# Tuning a minibinder against a bacterial winged helix-turn-helix regulator

A tryptophan stood out on the target, a bacterial winged helix-turn-helix transcriptional regulator. It lay midway along a largely hydrophobic helical surface, which a 74-residue minibinder was designed to cover. All structures and outcomes below were computed rather than measured, with each design judged at its predicted interface.

Target sequence: MNLALQERDVYVAIADPTRRKIIRLLAESEELPLYELTPHFDMGRTAVSKHLSVLKAADLVTNRKIGRETRYRLNPAPLKEVQDWLAFYEQFWNESAMKLKKLLEE

Starting binder: SNEAQRQKMLSFADEIQDMLKRLHAKSKRRGEKRMERKARIARKRIKMTKRALRAGDLFEGGLILTQMFKDLLQ

Backbone model:
């Protein structure tokens, strides 16, 4: 299997809870520099930067330089696939809730 | 948006949690040991689901929720 192709896979990129948290932080802000991201994690700046590189390879994150800083921004387009996944399972959850309700009535 | 979906999932999880509490109590009163165990485990899982959702991790919350229903209803 080609590792570079796997790194561009949105599901591989978001499998890691750290990377999902980075995505959430960037979704809540338009842009964040590395120094504002790092305090949210129990790891060093280099480790957070490596996670950002994985997200960038999957097109989930873009960056730009402003002066001496690199600022990171979420690109939400690849996340539509994940949203479709959640919407698909919403039907399963609703059907399951109906079955649970029936169990209560028995 | 992600926030609207998060709130929708949290509201759903709250409803499921209430139903699980009722199922657990009912199965305990009736001596239905297998269902009582399933309901108890599901209550732990729905709490984990809510924690993930409150942290904003809808993917993890959805995965836990899906597995909880599968284990409860099989």
């Amino acid at each position: 299997m080609n590792l570079a192709l796997q790194e561009r896979d949105v599901y591989v990129a978001i499998a890691d809870p750290t990377r999902r948290k980075i995505i959430r932080l960037l979704a809540e802000s338009e842009e964040l520099p590395l120094y504002e991201l790092t305090p949210h994690f129990d790891m060093g700046r280099t480790a957070v930067s490596k996670h950002l590189s994985v997200l960038k390879a999957a097109d989930l994150v873009t960056n730009r330089k402003i002066g001496r800083e690199t600022r990171y921004r979420l690109n939400p387009a690849p996340l539509k696939e994940v949203q479709d996944w959640l919407a698909f399972y919403e039907q399963f959850w609703n059907e399951s809730a109906m079955k649970l309700k029936k169990l209560l009535e028995e | 948006s992600n926030e609207a979906q998060r709130q929708k999932m949290l509201s759903f999880a709250d409803e499921i949690q209430d139903m699980l509490k009722r199922l657990h109590a009912k199965s305990k009163r009736r001596g239905e040991k297998r269902m009582e165990r399933k309901a108890r485990i599901a209550r732990k899982r729905i709490k984990m689901t809510k924690r993930a959702l409150r942290a904003g991790d809808l993917f993890e919350g959805g995965l836990i929720l899906t597995q909880m229903f599968k284990d409860l209803l099989q």

In the starting model, binder helices 1 and 3 flanked that tryptophan, W93, and ran along the target's C-terminal stretch. At one end of the site, the binder's D57 and E60 met the target's R20, and at the other, the binder's K26 and R30 reached the target's final residues. Every mutation below was made in the binder, on the best design so far.

## 1. Mutant M19I, K26H, D57Q, L65I

Predicted binding after these mutations was far worse than that of the starting design. In helix 1, M19 had rested against the target's L100, K101 and L104, and K26 had hydrogen-bonded to its terminal backbone. Loop residue D57 had formed salt bridges with target R20 and R24, while L65 in helix 3 had touched W93. The mutant could not be placed reliably, so its contacts were unknown and no single mutation could be blamed.

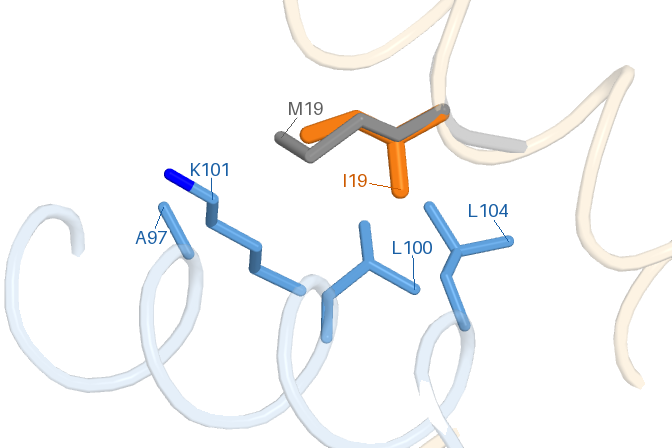
M19I, overlaid on the earlier pose, with the old side chain in gray, the new one in orange and target A97, L100, K101 and L104 in blue. Each close-up shows one of several predicted models, with close polar atoms joined by dashes; the description keeps to bonds found in a majority of the models.

## 2. Mutant F12N

The F12N mutant's predicted affinity stayed roughly level with the start, which was retained. F12, in helix 1, had lain against target W93 and A97, whereas the small, polar asparagine made no consistent contact. The binder's I16 and K70 also lost contacts, but its F69 reached A97. The ring at position 12 appeared dispensable.

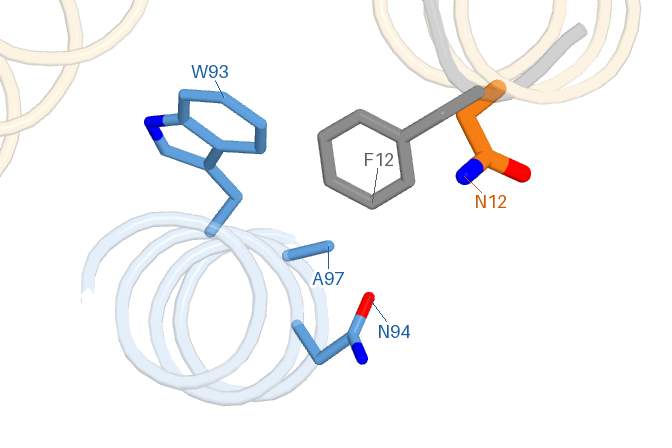
F12N beside target W93, N94 and A97.

## 3. Mutant F12V, G62V, L63I, T66F

Against the starting design, this combination was computed to be far worse, and no dependable pose emerged. Besides replacing F12, it altered helix 3, where G62 had grazed target W85 and W93, L63 had covered W85, and T66 had touched Y89 and F92 while hydrogen-bonding to W93. Larger side chains at 62 and 66 may have crowded this aromatic surface, and phenylalanine could not supply threonine's hydroxyl, but neither effect was isolated.

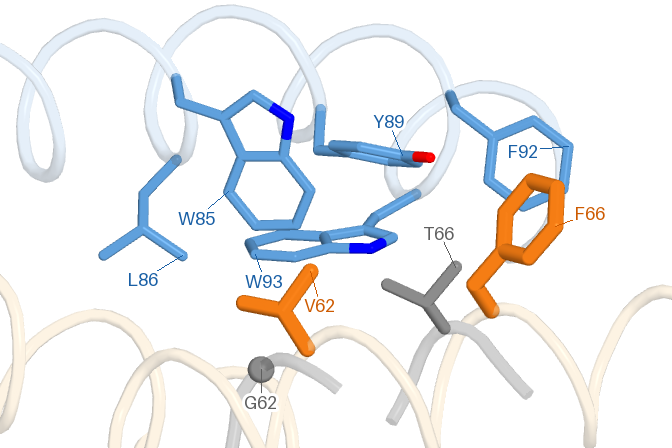
T66F and G62V near target W85, L86, Y89, F92 and W93.

## 4. Mutant F12L

With F12L engineered in, the target was predicted to find the binder a tighter partner, and the mutation was carried forward. Leucine kept contact with target W93 but gave up A97, which the binder's F69 took over. Binder L23 also reached target L103, and K8 nestled against E90, although I16 and K70 lost contacts as they had with F12N. A plausible reading was that both replacements let the helices settle differently, but only leucine still offered W93 a hydrophobic partner.

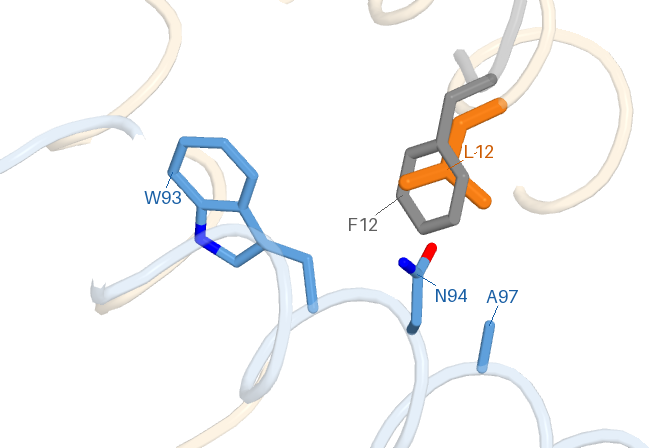
F12L beside target W93, N94 and A97.

## 5. Mutant F69L

When the binder took on F69L, its predicted engagement was preserved, and the F12L design remained the best so far. Leucine at this helix 3 position still met target F92, W93 and S96, though not A97. Meanwhile, binder L58 gained contact with target L86, and K70 with F92. A smaller hydrophobic residue seemed sufficient here.

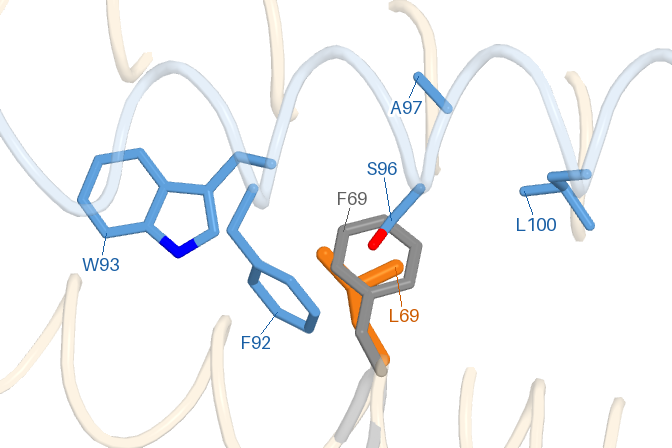
F69L among target F92, W93, S96, A97 and L100.

## 6. Mutant R22I

With R22I, the binder was expected to bind about as tightly as the best design so far, so the mutation was not kept. Both arginine and isoleucine leaned against target L104 from helix 1. This contact probably relied on the hydrocarbon part of the side chain rather than its charge.

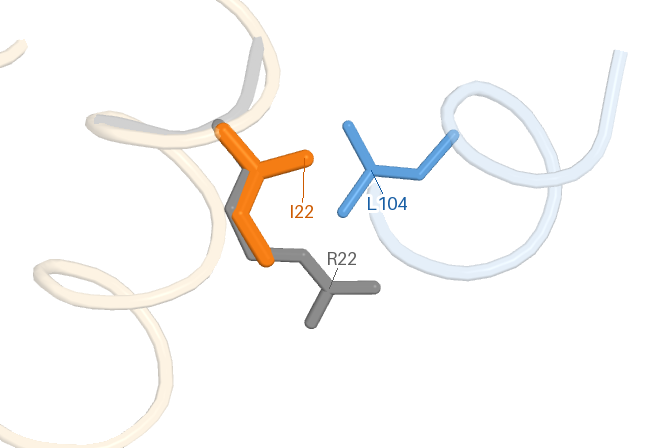
R22I next to target L104.

## 7. Mutant E60P

Modelled binding after E60P was worse than that of the best design so far. E60, early in helix 3, had formed a salt bridge with target R20, and proline made no lasting contact. Binder F59 also lost target I14 and R20, and A55 lost its backbone hydrogen bond to R24. Beyond removing a charge, proline's constrained backbone may have disturbed this whole corner.

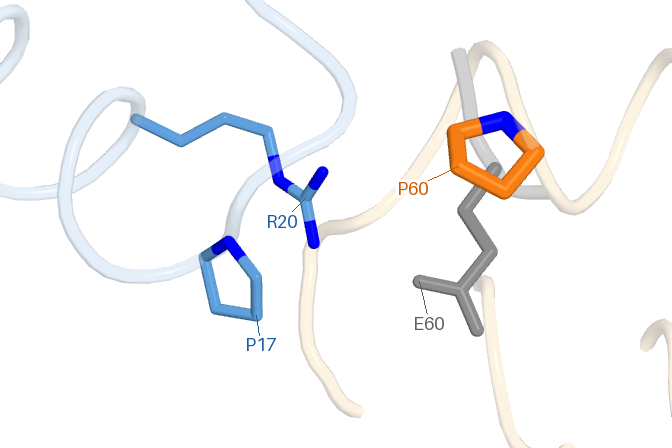
E60P near target P17 and R20.

## 8. Mutant K8R

The K8R mutant's predicted affinity rose above that of the best design so far, and R8 joined L12 in later mutants. Arginine, in helix 1, retained lysine's salt bridge with target E90, though not its close packing there, and binder Q5 gained contact with L86. The longer side chain and broad guanidinium group may have paired with the glutamate more comfortably.

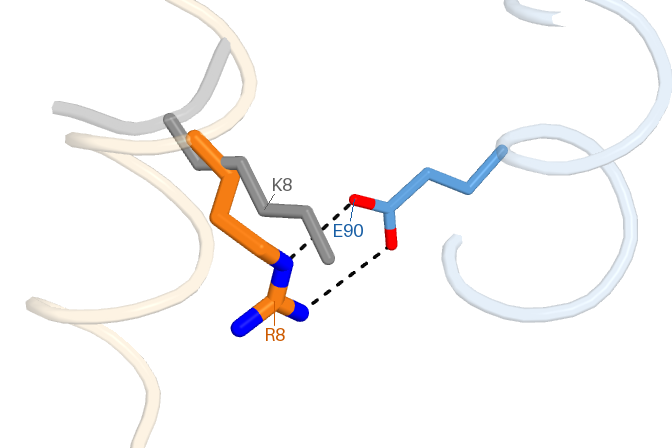
K8R facing target E90.

## 9. Mutant F59V

Compared with the best design so far, F59V came out worse in the prediction. From the start of helix 3, F59 had spanned target Y11, I14, R20 and W85, but valine reached only R20. Hydrophobicity alone was apparently not enough in a pocket that called for a large side chain.

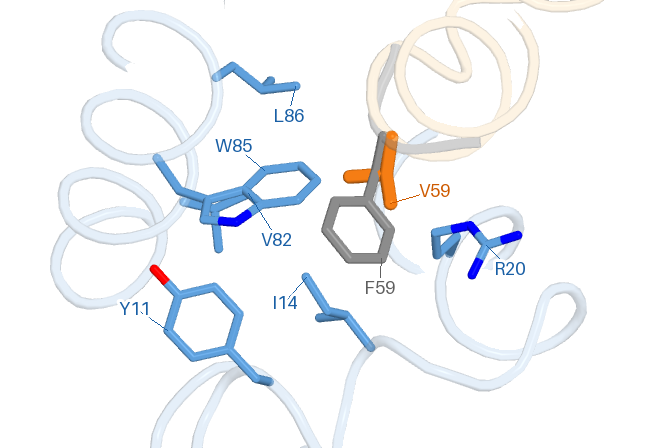
F59V among target Y11, I14, R20, V82, W85 and L86.

## 10. Mutant Q5R, I16T, A55P, L58T

Once these mutations were introduced, the target gained a tighter predicted partner, and all four were carried forward. In helix 1, R5 kept glutamine's contact with target L86 and added a salt bridge to E90, while T16, like I16, only brushed A97 and L100. In the loop, P55 preserved the backbone hydrogen bond to target R24. T58, in helix 3, largely withdrew from L86, and binder K70 regained target F92. The new salt bridge was an attractive explanation, but Q5R was never tested alone.

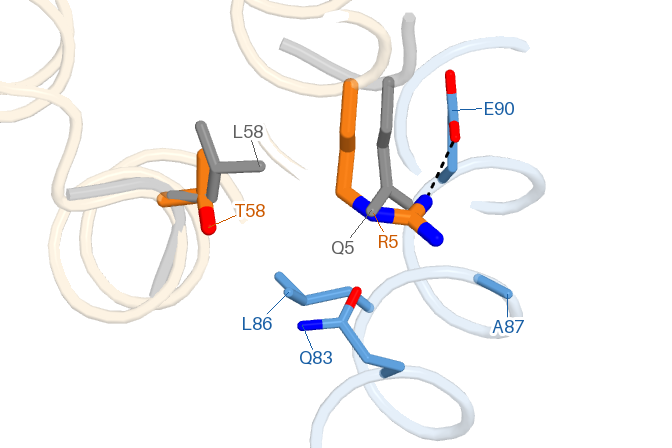
Q5R and L58T near target Q83, L86, A87 and E90.

## 11. Mutant L73F

Taking on L73F severely impaired the binder's predicted engagement relative to the best design so far. Near the end of helix 3, phenylalanine kept leucine's contacts with target S96 and K99 and added L100. Binder N2 also gained a hydrogen bond to target Q83, while M35 in helix 2 lost L103. These contacts did not explain so large a drop, although the bulky ring may have pushed its neighbours out of position.

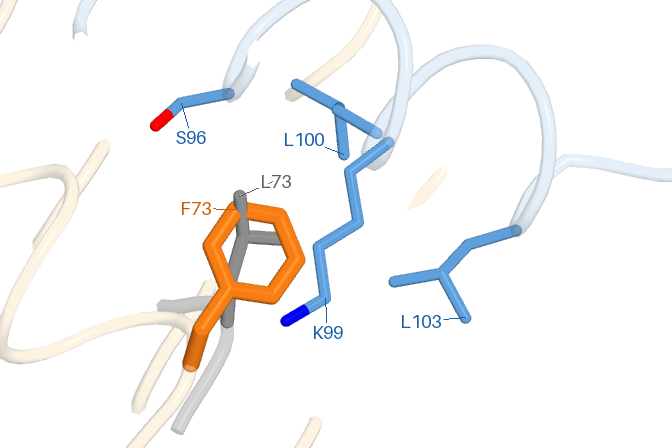
L73F beside target S96, K99, L100 and L103.

## 12. Mutant L23M, D57E, F59Y, L72P

With these mutations, the binder was expected to bind far less tightly than the best design so far, and its placement was too uncertain to assign contacts. Previously, L23 had covered target L103 and L104, D57 had paired with R20 and R24, F59 had filled the pocket by Y11, and L72 had touched L100. Proline was a natural suspect, since position 72 lay within helix 3, but the other mutations could also have contributed.

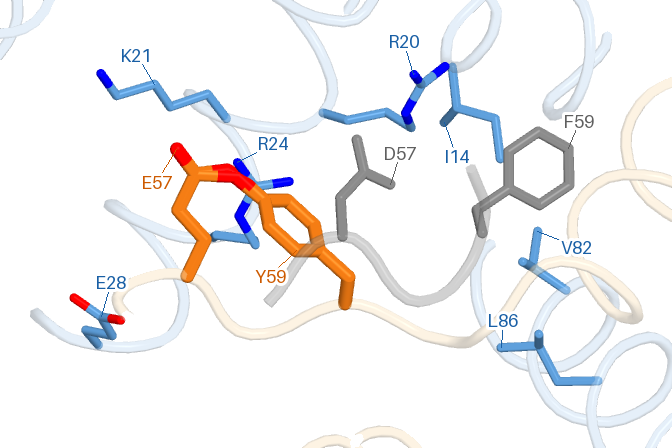
F59Y and D57E, overlaid on the earlier pose, near target I14, R20, R24, V82 and L86.

## 13. Mutant M19K, L20M, R22F, D57Q

Predicted binding after this set fell far below that of the best design so far, again without a trustworthy pose. Binder M19, L20 and R22 had together covered the target's A97, L100, K101 and L104. M19K brought a positive charge to that mostly hydrophobic strip, beside K101, while D57Q removed the charge facing R20 and R24. Either could have been costly. Every mutant altering D57 had lost its pose, but each carried other mutations too.

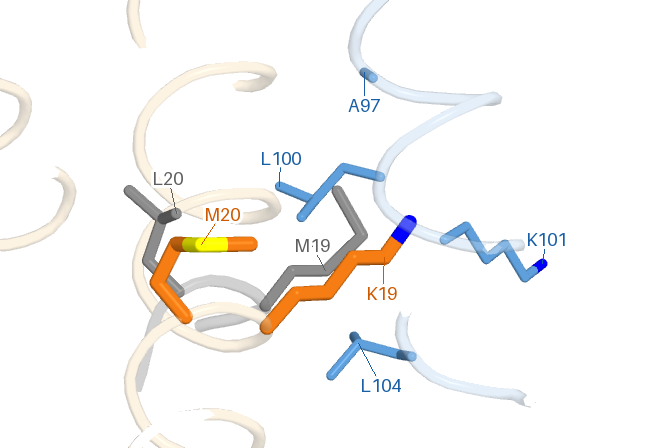
M19K and L20M, overlaid on the earlier pose, beside target A97, L100, K101 and L104.

## 14. Mutant L63M

The L63M mutant's computed affinity stayed close to that of the best design so far, and leucine was retained. Methionine lay against target W85 just as leucine had, suggesting that either aliphatic side chain could cover the indole ring from helix 3.

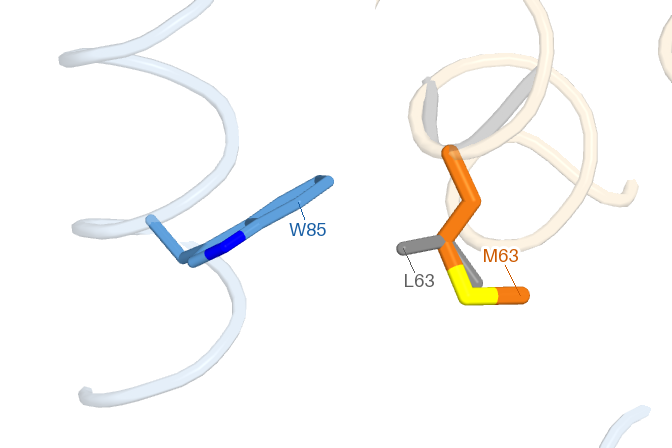
L63M against target W85.

## 15. Mutant R30F

Set against the best design so far, R30F was predicted to be far worse. From helix 1, R30 had hydrogen-bonded to the backbone of target E106, which phenylalanine's side chain could not do, and no stable contact replaced it. At the far end, binder P55 lost its hydrogen bond to R24 and F59 lost R20, although N2 gained a hydrogen bond to Q83. Losing this polar anchor may have shifted the whole binder.

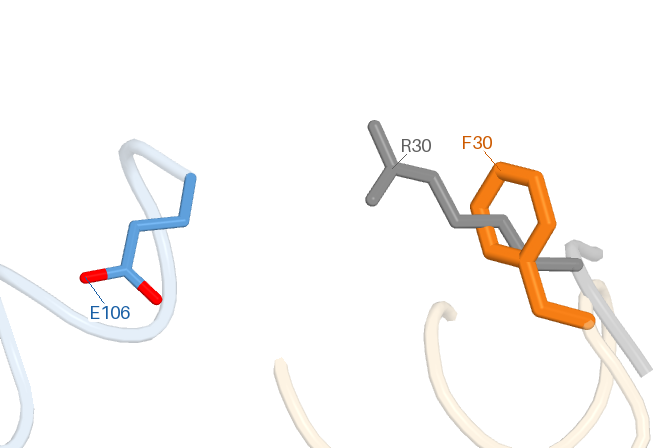
R30F near target E106.

## 16. Mutant R22V, F59Y, E60I, L73F

With this set engineered in, the target was predicted to find a far looser partner than the best design so far. V22 still touched target L104, but Y59 exchanged R20 for V82, and I60 merely grazed R20, with no salt bridge. F73 again added L100. Binder T58 gained L86, but L23 and M35 lost L103, and P55 lost its hydrogen bond to R24. L73F had been damaging alone and might have accounted for much of the decline, with weaker contact around R20 possibly adding to it.

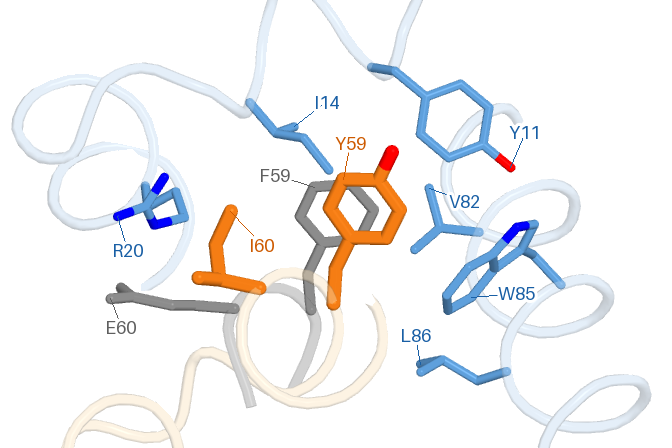
F59Y and E60I among target Y11, I14, R20, V82, W85 and L86.

## What the predictions favored

The best design overall was mutant 10, which carried Q5R, K8R, F12L, I16T, A55P and L58T. Its interface was modelled with confidence, and its predicted binding was far better than that of the start.

Final binder: SNEARRQRMLSLADETQDMLKRLHAKSKRRGEKRMERKARIARKRIKMTKRALRPGDTFEGGLILTQMFKDLLQ

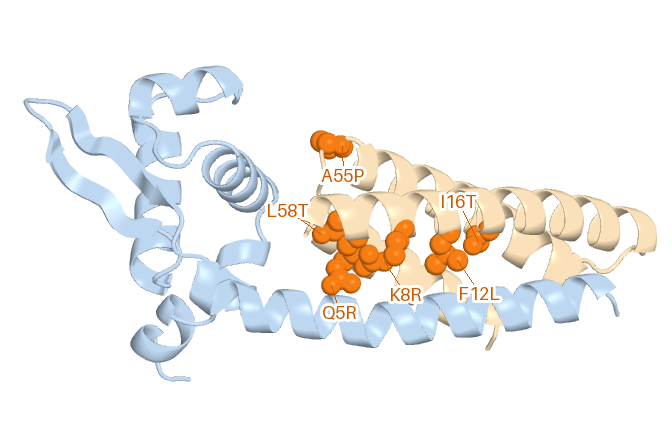
The final complex, with the target in pale blue, the binder in pale orange and the side chains that differ from the start as orange spheres.

The predictions favored a hydrophobic centre held by polar contacts at its edges. Against target W93, binder position 12 did best with leucine, alongside M9, L65 and the hydrogen-bonding T66. Binder M19, L20, L23 and L72 covered the strip around target L100 and L104, though their individual contributions were not isolated. F59 suited the pocket formed by target Y11, I14, R20 and W85. Positions 22, 63 and 69 tolerated the hydrophobic alternatives tested singly.

At the edges, the favored design set R8 and R5 against target E90, the acidic D57 and E60 against the basic R20 and R24 patch, and the hydrogen-bond donors K26 and R30 against the target's terminal backbone. The clearest things to avoid were phenylalanine at 30 or 73, a small side chain such as valine at 59, and proline in place of E60.